Student: How does a nanobody grip a site where a helix runs into a loop, mixing charged arginines, greasy leucines and polar backbone? The target is a DNA-binding protein from Pseudomonadota, possibly one domain of it.

Target sequence: MNEKALFAERLKTAMLAAGYEPRPSVLEREFNLRYLGRPLTFQAVRRWLRGDSLPEQDKLQVLADWLGVEPQVLRFGEQAVQKIQENRGRWETALKGEEREVLQAYLSLPVEQRKVVREVILTFAKACSKPPGEETPG

Starting nanobody: EVQLVESGGGLVQAGGSLRLSCVASGIDISTHKMAWYRQPPGNERDWVATIRDDLTAYADSVKGRFTVSRDNAKNTLYLQMNSLEPEDTATYYCWDNNNRIWGQGTLVTVSS

Modelled complex:
């Protein structure tokens, strides 16, 4: 089942959960009542329900607000969003003990000392990204 | 019974201004999503502007030149049209999205 078809199923499920029949006429009426921009046609919202198109972000946000769901969950599904959040957590915990200790020590410094250390780190990072024997001011 | 009546249309020179009114009777529009549409000669009716509460939105072609507003005490919707261009020539319609009713329209002609 492709991305558009999965979105159509999630939209229908969200409409039912919110107490709305998942029909194009209901979707058109309720969406256009809330959306301030150029009103969508019956055919445009029917394409969402048939799995023939995906809403742009502004329209996705209106659907999400109306139906009481997270826009990224409606767009991609709960499992996909959960995997992204788990990967973020893994990145946050992936700092090695030595790197974490350095970061914690840095954050404990008074503002004046942090500025100095920051400049030193950035200067070395810049110098190490350039070929040997080449220096630039500033 | 339930009516939307537009007025304020007419002939105006390019660069001029007009203010359209839409008076509602038989319904209270103060909390409704109201809109202006226009139908150029020989073309389809096209969205111009929307107002709901204090929120507004405009078609790109009129943004910065047109202002939609509402006077709830008079149960009236307005469209202030400035810097008019010949391409703005159309019959302008008031739309109540909540009741899904149209007014009869008012003709605006912009001459060059």
């Amino acid at each position: 089942m492709n991305e558009k078809a999965l979105f159509a199923e999630r939209l229908k499920t969200a409409m039912l959960a919110a107490g709305y029949e998942p029909r194009p006429s209901v979707l058109e009426r309720e969406f256009n009542l809330r959306y301030l921009g150029r009103p969508l046609t019956f055919q445009a919202v029917r394409r969402w329900l048939r799995g023939d198109s995906l809403p742009e972000q502004d329209k996705l946000q209106v659907l999400a607000d109306w139906l009481g769901v997270e826009p990224q969950v409606l767009r991609f599904g709960e499992q996909a969003v959960q995997k992204i959040q788990e990967n973020r957590g893994r990145w946050e915990t992936a700092l090695k003990g030595e790197e974490r200790e350095v970061l914690q020590a840095y954050l404990s410094l008074p503002v004046e000392q942090r500025k100095v250390v920051r400049e030193v780190i950035l200067t070395f990072a810049k110098a190490c990204s350039k070929p040997p024997g080449e220096e630039t001011p500033g | 019974e339930v009516q939307l009546v537009e007025s304020g249309g007419g002939l105006v020179q390019a660069g001029g201004s007009l203010r359209l009114s839409c008076v509602a009777s038989g319904i209270d529009i103060s909390t409704h999503k109201m809109a202006w549409y226009r139908q150029p000669p020989g073309n389809e009716r096209d969205w111009v502007a929307t107002i709901r509460d204090d929120l507004t939105a405009y078609a790109d072609s009129v943004k910065g030149r047109f202002t939609v507003s509402r006077d709830n005490a008079k149960n009236t919707l307005y469209l202030q049209m400035n810097s008019l261009e010949p391409e703005d020539t159309a019959t302008y319609y008031c739309w109540d999205n909540n009741n899904r009713i149209w007014g009869q329209g008012t003709l605006v002609t912009v001459s060059s």

Tutor: The structures and binding effects here all come from computation, with nothing measured. The target offers helical Arg29, Asn32, Leu33 and Arg34, then a loop from Tyr35 to Pro39. The binder's Lys33 in CDR1, and Thr50 and Arg52 in CDR2, hydrogen-bond to the target backbone, while CDR2 gathers around target Leu36. In the binder's framework, Asp46 forms a salt bridge with target Arg38, and Trp47 lies against target Gly37, Arg38 and Pro39.

Numbering is sequential along each chain, not an antibody scheme. Each mutant is built on and compared with the template, the best binder so far.

Student: Can I order Thr50→Leu + Arg100→Tyr without worrying about losing binding?

Tutor: Yes, binding is predicted to hold about steady, so the template stays. Leu50 touches target Leu36 and Gly37, and Tyr100 in CDR3 settles against target Arg29. However, target Leu36 loses its backbone hydrogen bond with Thr50 and its contact with Ala57. The gains and losses may cancel.

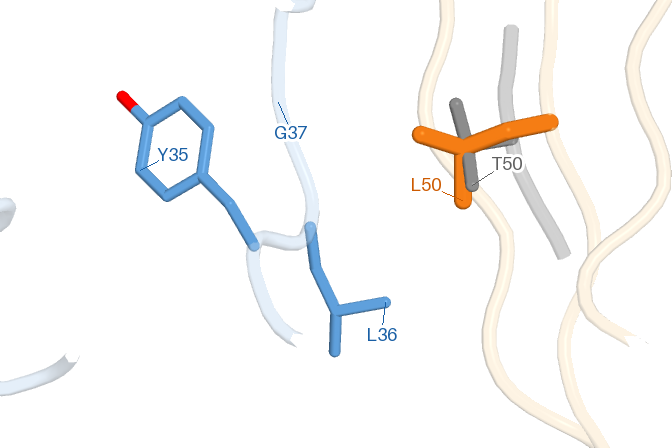
Thr50→Leu beside target Tyr35, Leu36 and Gly37, with the old side chain gray, the new one orange and target residues blue. These views use one predicted model apiece and draw its polar contacts as dashes; the text counts only contacts that most of the models share.

Student: Consider Lys33→Arg + Ala57→Phe. Does it raise, lower or preserve binding?

Tutor: It lowers predicted binding sharply. In the template, Lys33 bonds to the backbone of target Asn32 and Tyr35, and Ala57 touches target Leu36. The mutant cannot be placed reliably, so crowding by the larger side chains is only a guess.

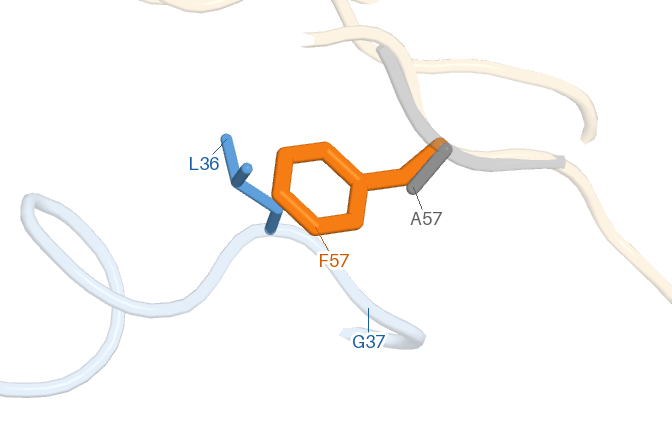
Ala57→Phe, laid onto the template's pose, near target Leu36 and Gly37.

Student: What is the impact of Thr50→Lys + Asn98→Leu on binding strength?

Tutor: Predicted strength decreases greatly. A long, charged lysine may fit poorly where threonine sits against target Leu36, while Asn98 only grazes target Leu33. With no dependable bound structure, neither mutation can be singled out.

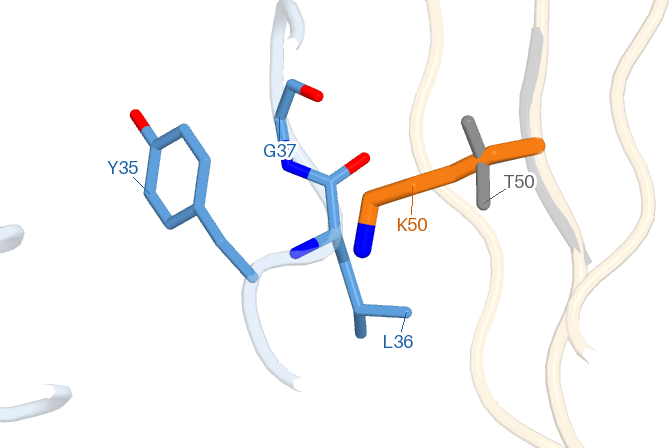
Thr50→Lys, laid onto the template's pose, near target Tyr35, Leu36 and Gly37.

Student: Could I order Thr50→Asn + Asn97→Ser and expect to keep binding?

Tutor: Yes, binding is predicted to improve greatly, and this becomes the template. Asn50 keeps threonine's contacts with target Leu36 and adds a hydrogen bond to the backbone of target Gly37. Its amide can both donate and accept, which plausibly suits this loop. Ser97 only brushes target Leu33, though it may share the credit.

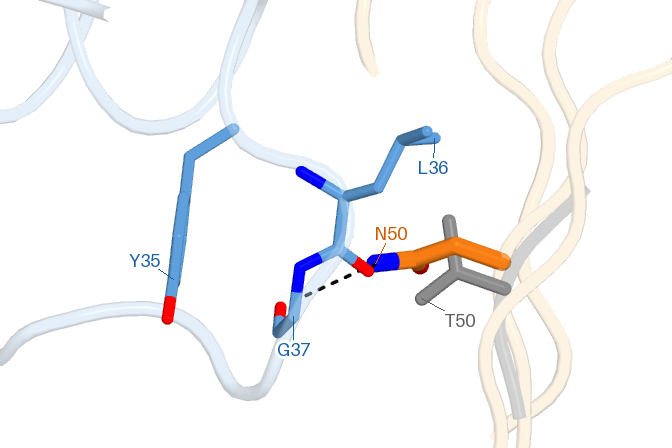
Thr50→Asn beside target Tyr35, Leu36 and Gly37.

Student: Does Lys33→His + Asn50→Thr raise, lower or preserve binding?

Tutor: It lowers modelled binding a great deal. His33 bonds to the backbone of target Asn32 and Leu33 but misses target Tyr35, which lysine reaches. Thr50 still touches target Leu36, but makes neither of asparagine's hydrogen bonds here. Both mutations probably loosen the hold on the loop.

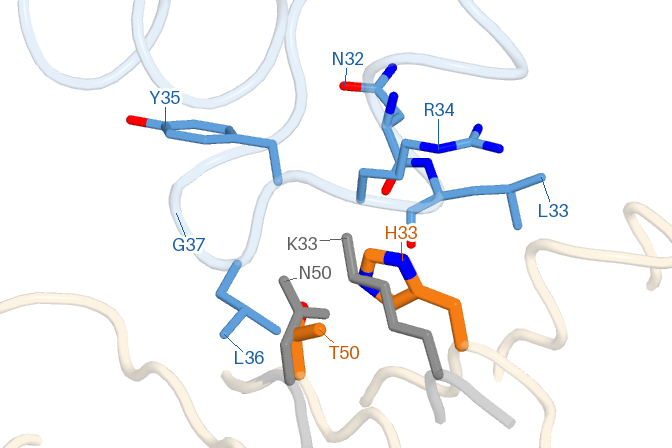
Lys33→His + Asn50→Thr along target Asn32 through Gly37.

Student: How does Asn50→Phe + Ser97→Tyr affect binding strength?

Tutor: Computed strength falls steeply. Phe50 touches target Leu36, but its ring cannot replace the amide's bonds to the loop backbone. Tyr97 gains contact with target Asn32 and Leu33, while the binder's Asn98 loses its own with that leucine. Bulk seems a poor substitute for those bonds.

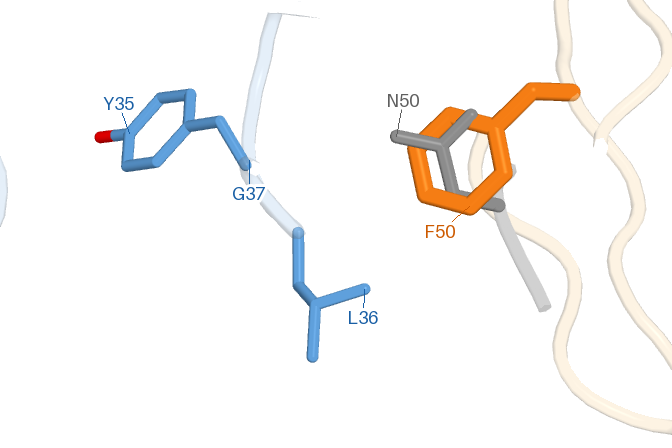
Asn50→Phe beside target Tyr35, Leu36 and Gly37.

Student: Can I order Asn98→Asp + Arg100→Val without losing binding?

Tutor: No, binding is expected to drop sharply. In the template, Asn98 rests against target Leu33 and Arg100 against target Arg29. Asp98 trades its contact for a backbone hydrogen bond to target Arg29, which the short Val100 hardly reaches. The lost packing may outweigh the new bond.

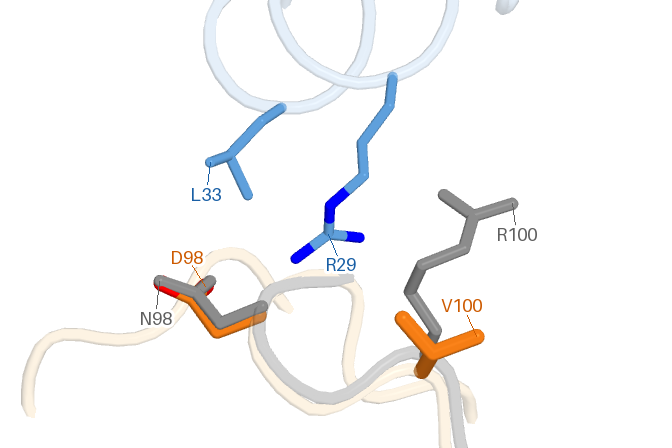
Asn98→Asp + Arg100→Val near target Arg29 and Leu33.

Student: Consider Arg52→Tyr + Ala57→Tyr. Is binding raised, lowered or preserved?

Tutor: Lowered, in the prediction. Arg52 bonds to the backbone of target Arg34 and lies against target Leu36, whereas Tyr52 only skims that leucine. Tyr57 keeps alanine's contact with it, so the visible loss is at position 52.

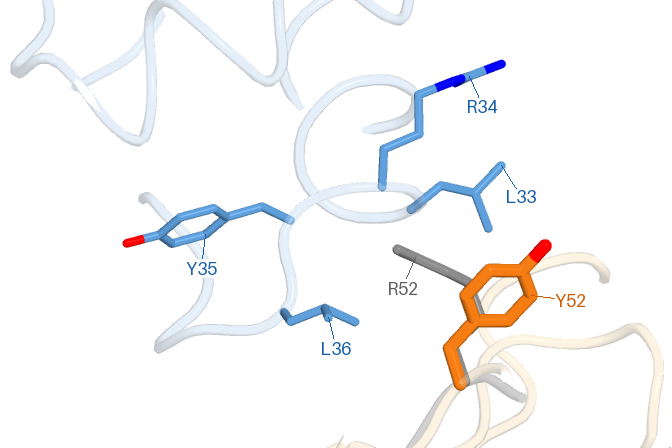
Arg52→Tyr beside target Leu33 through Leu36.

Student: What does Arg52→Ala + Arg100→Lys do to binding strength?

Tutor: Predicted strength decreases. Ala52 gives up the hydrogen bond and seems too short to cover target Leu36. Lys100 keeps arginine's charge and its contact with target Arg29, making it the less likely cause.

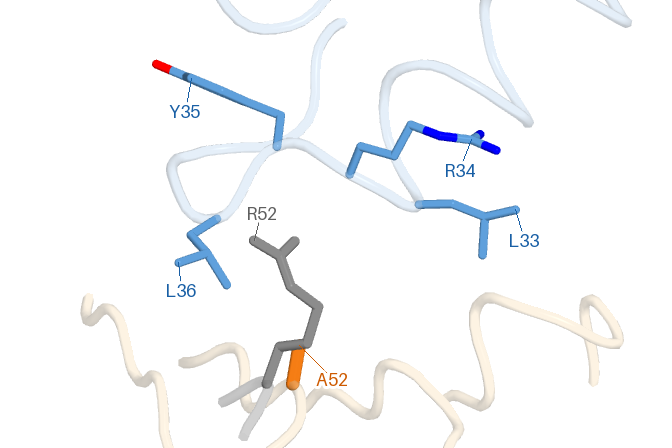
Arg52→Ala beside target Leu33 through Leu36.

Student: Is Arg52→Tyr + Asn98→Val safe to order?

Tutor: No, predicted binding drops a long way. Tyr52 again loses the backbone bond and scarcely meets target Leu36, while Val98 keeps little of asparagine's contact with target Leu33. Slackening on both target leucines at once may explain the size of the loss.

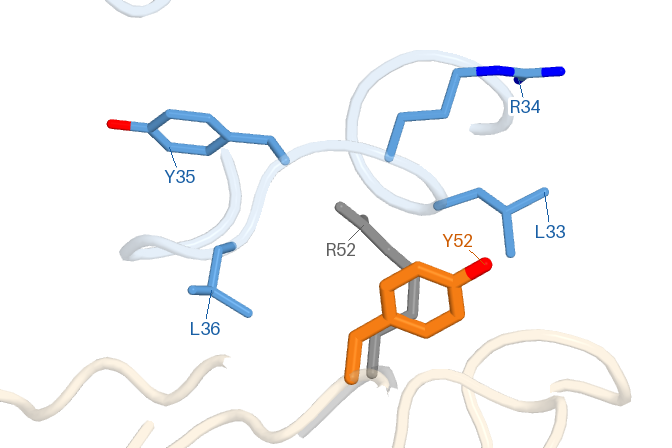
Arg52→Tyr with target Leu33, Arg34, Tyr35 and Leu36.

Student: Take Ala59→Pro + Asn98→Phe. Does binding rise, fall or hold?

Tutor: It is predicted to fall. Pro59, like alanine, only grazes target Arg38. Phe98 stays against target Leu33 and adds a backbone hydrogen bond to target Arg29, so the contacts do not explain this result.

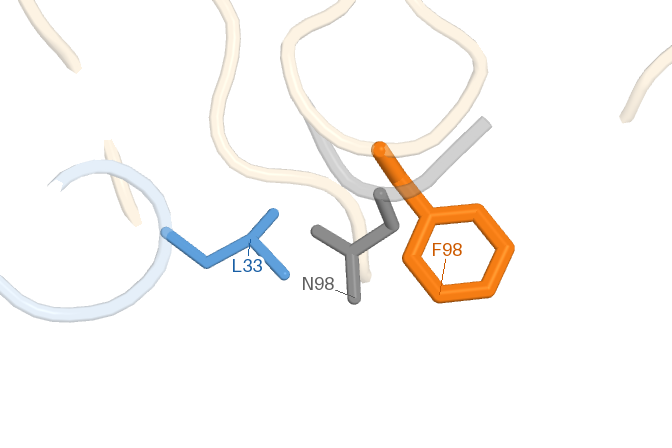
Asn98→Phe beside target Leu33.

Student: What is the impact of Arg52→Ile + Ser97→Arg?

Tutor: Modelled binding strength decreases. Ile52 stays against target Leu36 without the bond to target Arg34. Arg97 bonds to the backbone of target Asn32 and Tyr35, but the binder's Lys33 loses those very bonds. The two positive side chains appear to compete for one spot.

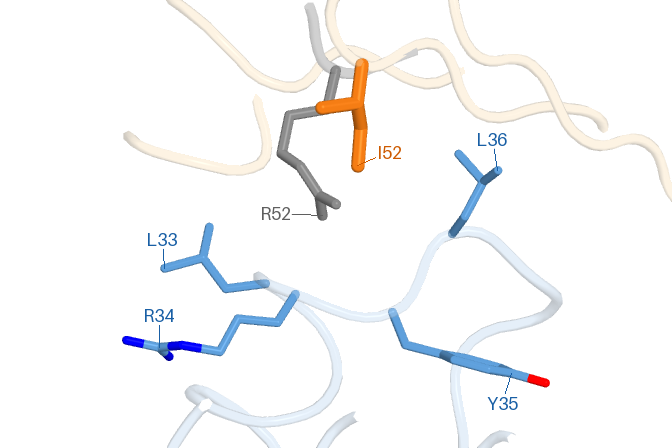
Arg52→Ile beside target Leu33 through Leu36.

Student: Can I order Arg52→Leu + Leu55→Lys without sacrificing binding?

Tutor: Yes, binding is expected to improve, and this becomes the template. Leu52 and Lys55 both lie against target Leu36, although Arg52's bond to target Arg34 and Asn50's bond to target Leu36 disappear. The contacts alone do not explain the gain. Perhaps leucine fits snugly while lysine keeps a positive charge nearby.

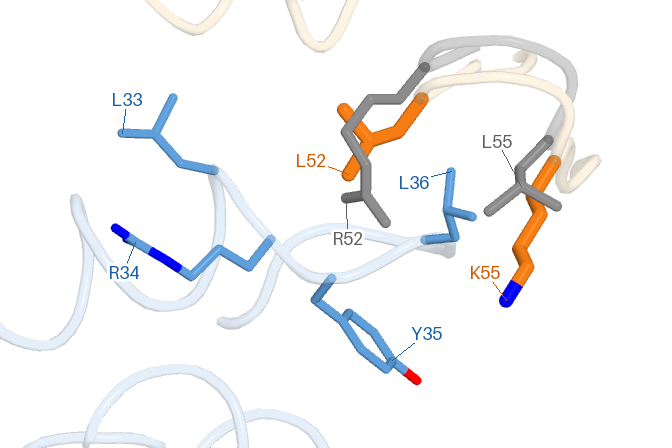
Arg52→Leu + Leu55→Lys beside target Leu33 through Leu36.

Student: Consider Leu52→Pro + Arg100→Lys. Does it raise, lower or preserve binding?

Tutor: It lowers predicted binding severely, leaving no trustworthy bound arrangement. In the template, Leu52 contacts target Leu36, while Arg100 hardly meets target Arg29. Proline restricts the backbone and removes its amide hydrogen, so it may distort CDR2.

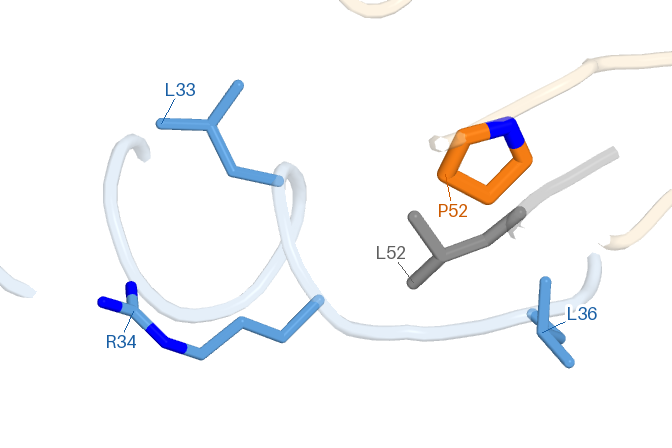
Leu52→Pro near target Leu33, Arg34 and Leu36.

Student: How does Thr31→Leu + Ser97→Glu change binding strength?

Tutor: Predicted strength increases, and both mutations join the template. Glu97 lies against target Asn32 and Leu33, where serine only brushes the leucine. Its longer reach is a plausible reason, as no salt bridge appears. Position 31 makes no lasting target contact either way, though it could help indirectly.

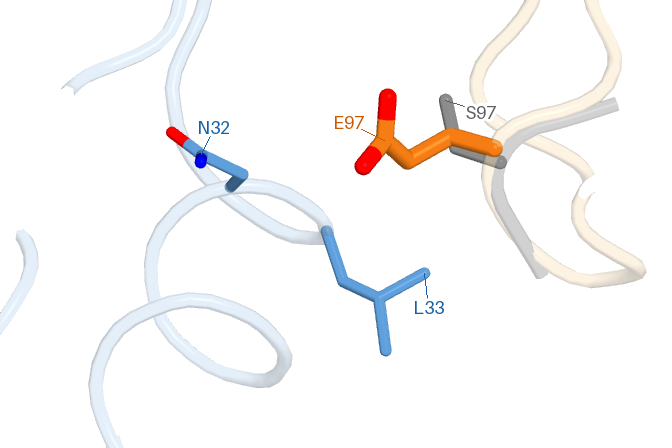
Ser97→Glu beside target Asn32 and Leu33.

Student: Could I order Leu52→Phe + Thr56→Ala and keep binding?

Tutor: Yes, predicted binding holds roughly steady, and the template stays. Leu52 touches target Arg34 and Leu36 in this template, while Phe52 only skims the latter. Lys55 loses its contact with that leucine, and position 56 remains marginal. The contacts do not explain why this costs so little.

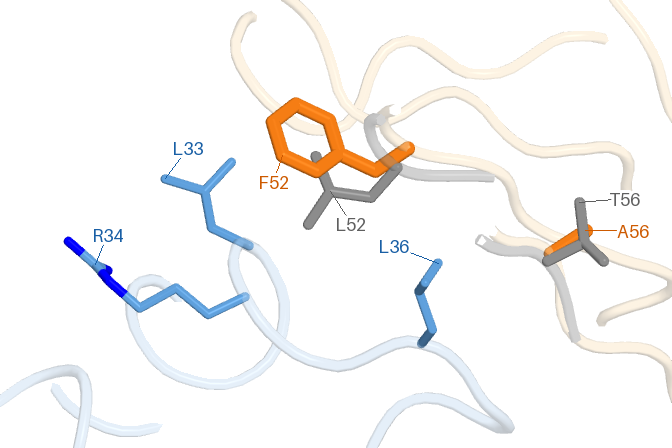
Leu52→Phe + Thr56→Ala near target Leu33, Arg34 and Leu36.

Student: Which design comes out best overall?

Tutor: The one carrying Thr31→Leu + Thr50→Asn + Arg52→Leu + Leu55→Lys + Asn97→Glu relative to the start. Its predicted binding is far better, and its interface is modelled with confidence.

Final sequence: EVQLVESGGGLVQAGGSLRLSCVASGIDISLHKMAWYRQPPGNERDWVANILDDKTAYADSVKGRFTVSRDNAKNTLYLQMNSLEPEDTATYYCWDENNRIWGQGTLVTVSS

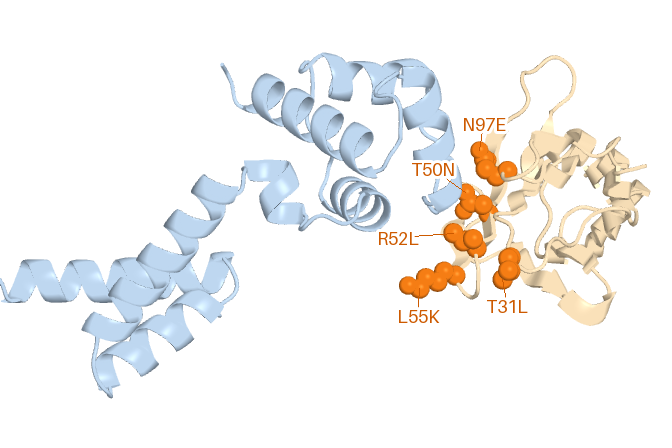
The whole final complex, with the target pale blue, the binder pale orange and side chains that differ from the start as orange spheres.

Student: So what does this target want from a binder?

Tutor: The predictions favor hydrogen bonds to its backbone combined with close packing around its Leu33 and Leu36. Because mutations come in pairs, each single preference is an inference. On the binder, Lys33 and Asn50 supply the backbone bonds, while Leu52, Lys55 and a small Ala57 surround target Leu36. Glu97 and Asn98 offer polar side chains that reach target Leu33. The binder's Asp46 and Trp47 hold the region around target Arg38, though neither is varied.

The predictions argue against lysine or phenylalanine at binder position 50, proline, alanine or tyrosine at 52, and replacing Lys33 or Asn98. They also discourage new contacts that displace existing ones, as arginine or tyrosine at 97 appears to do.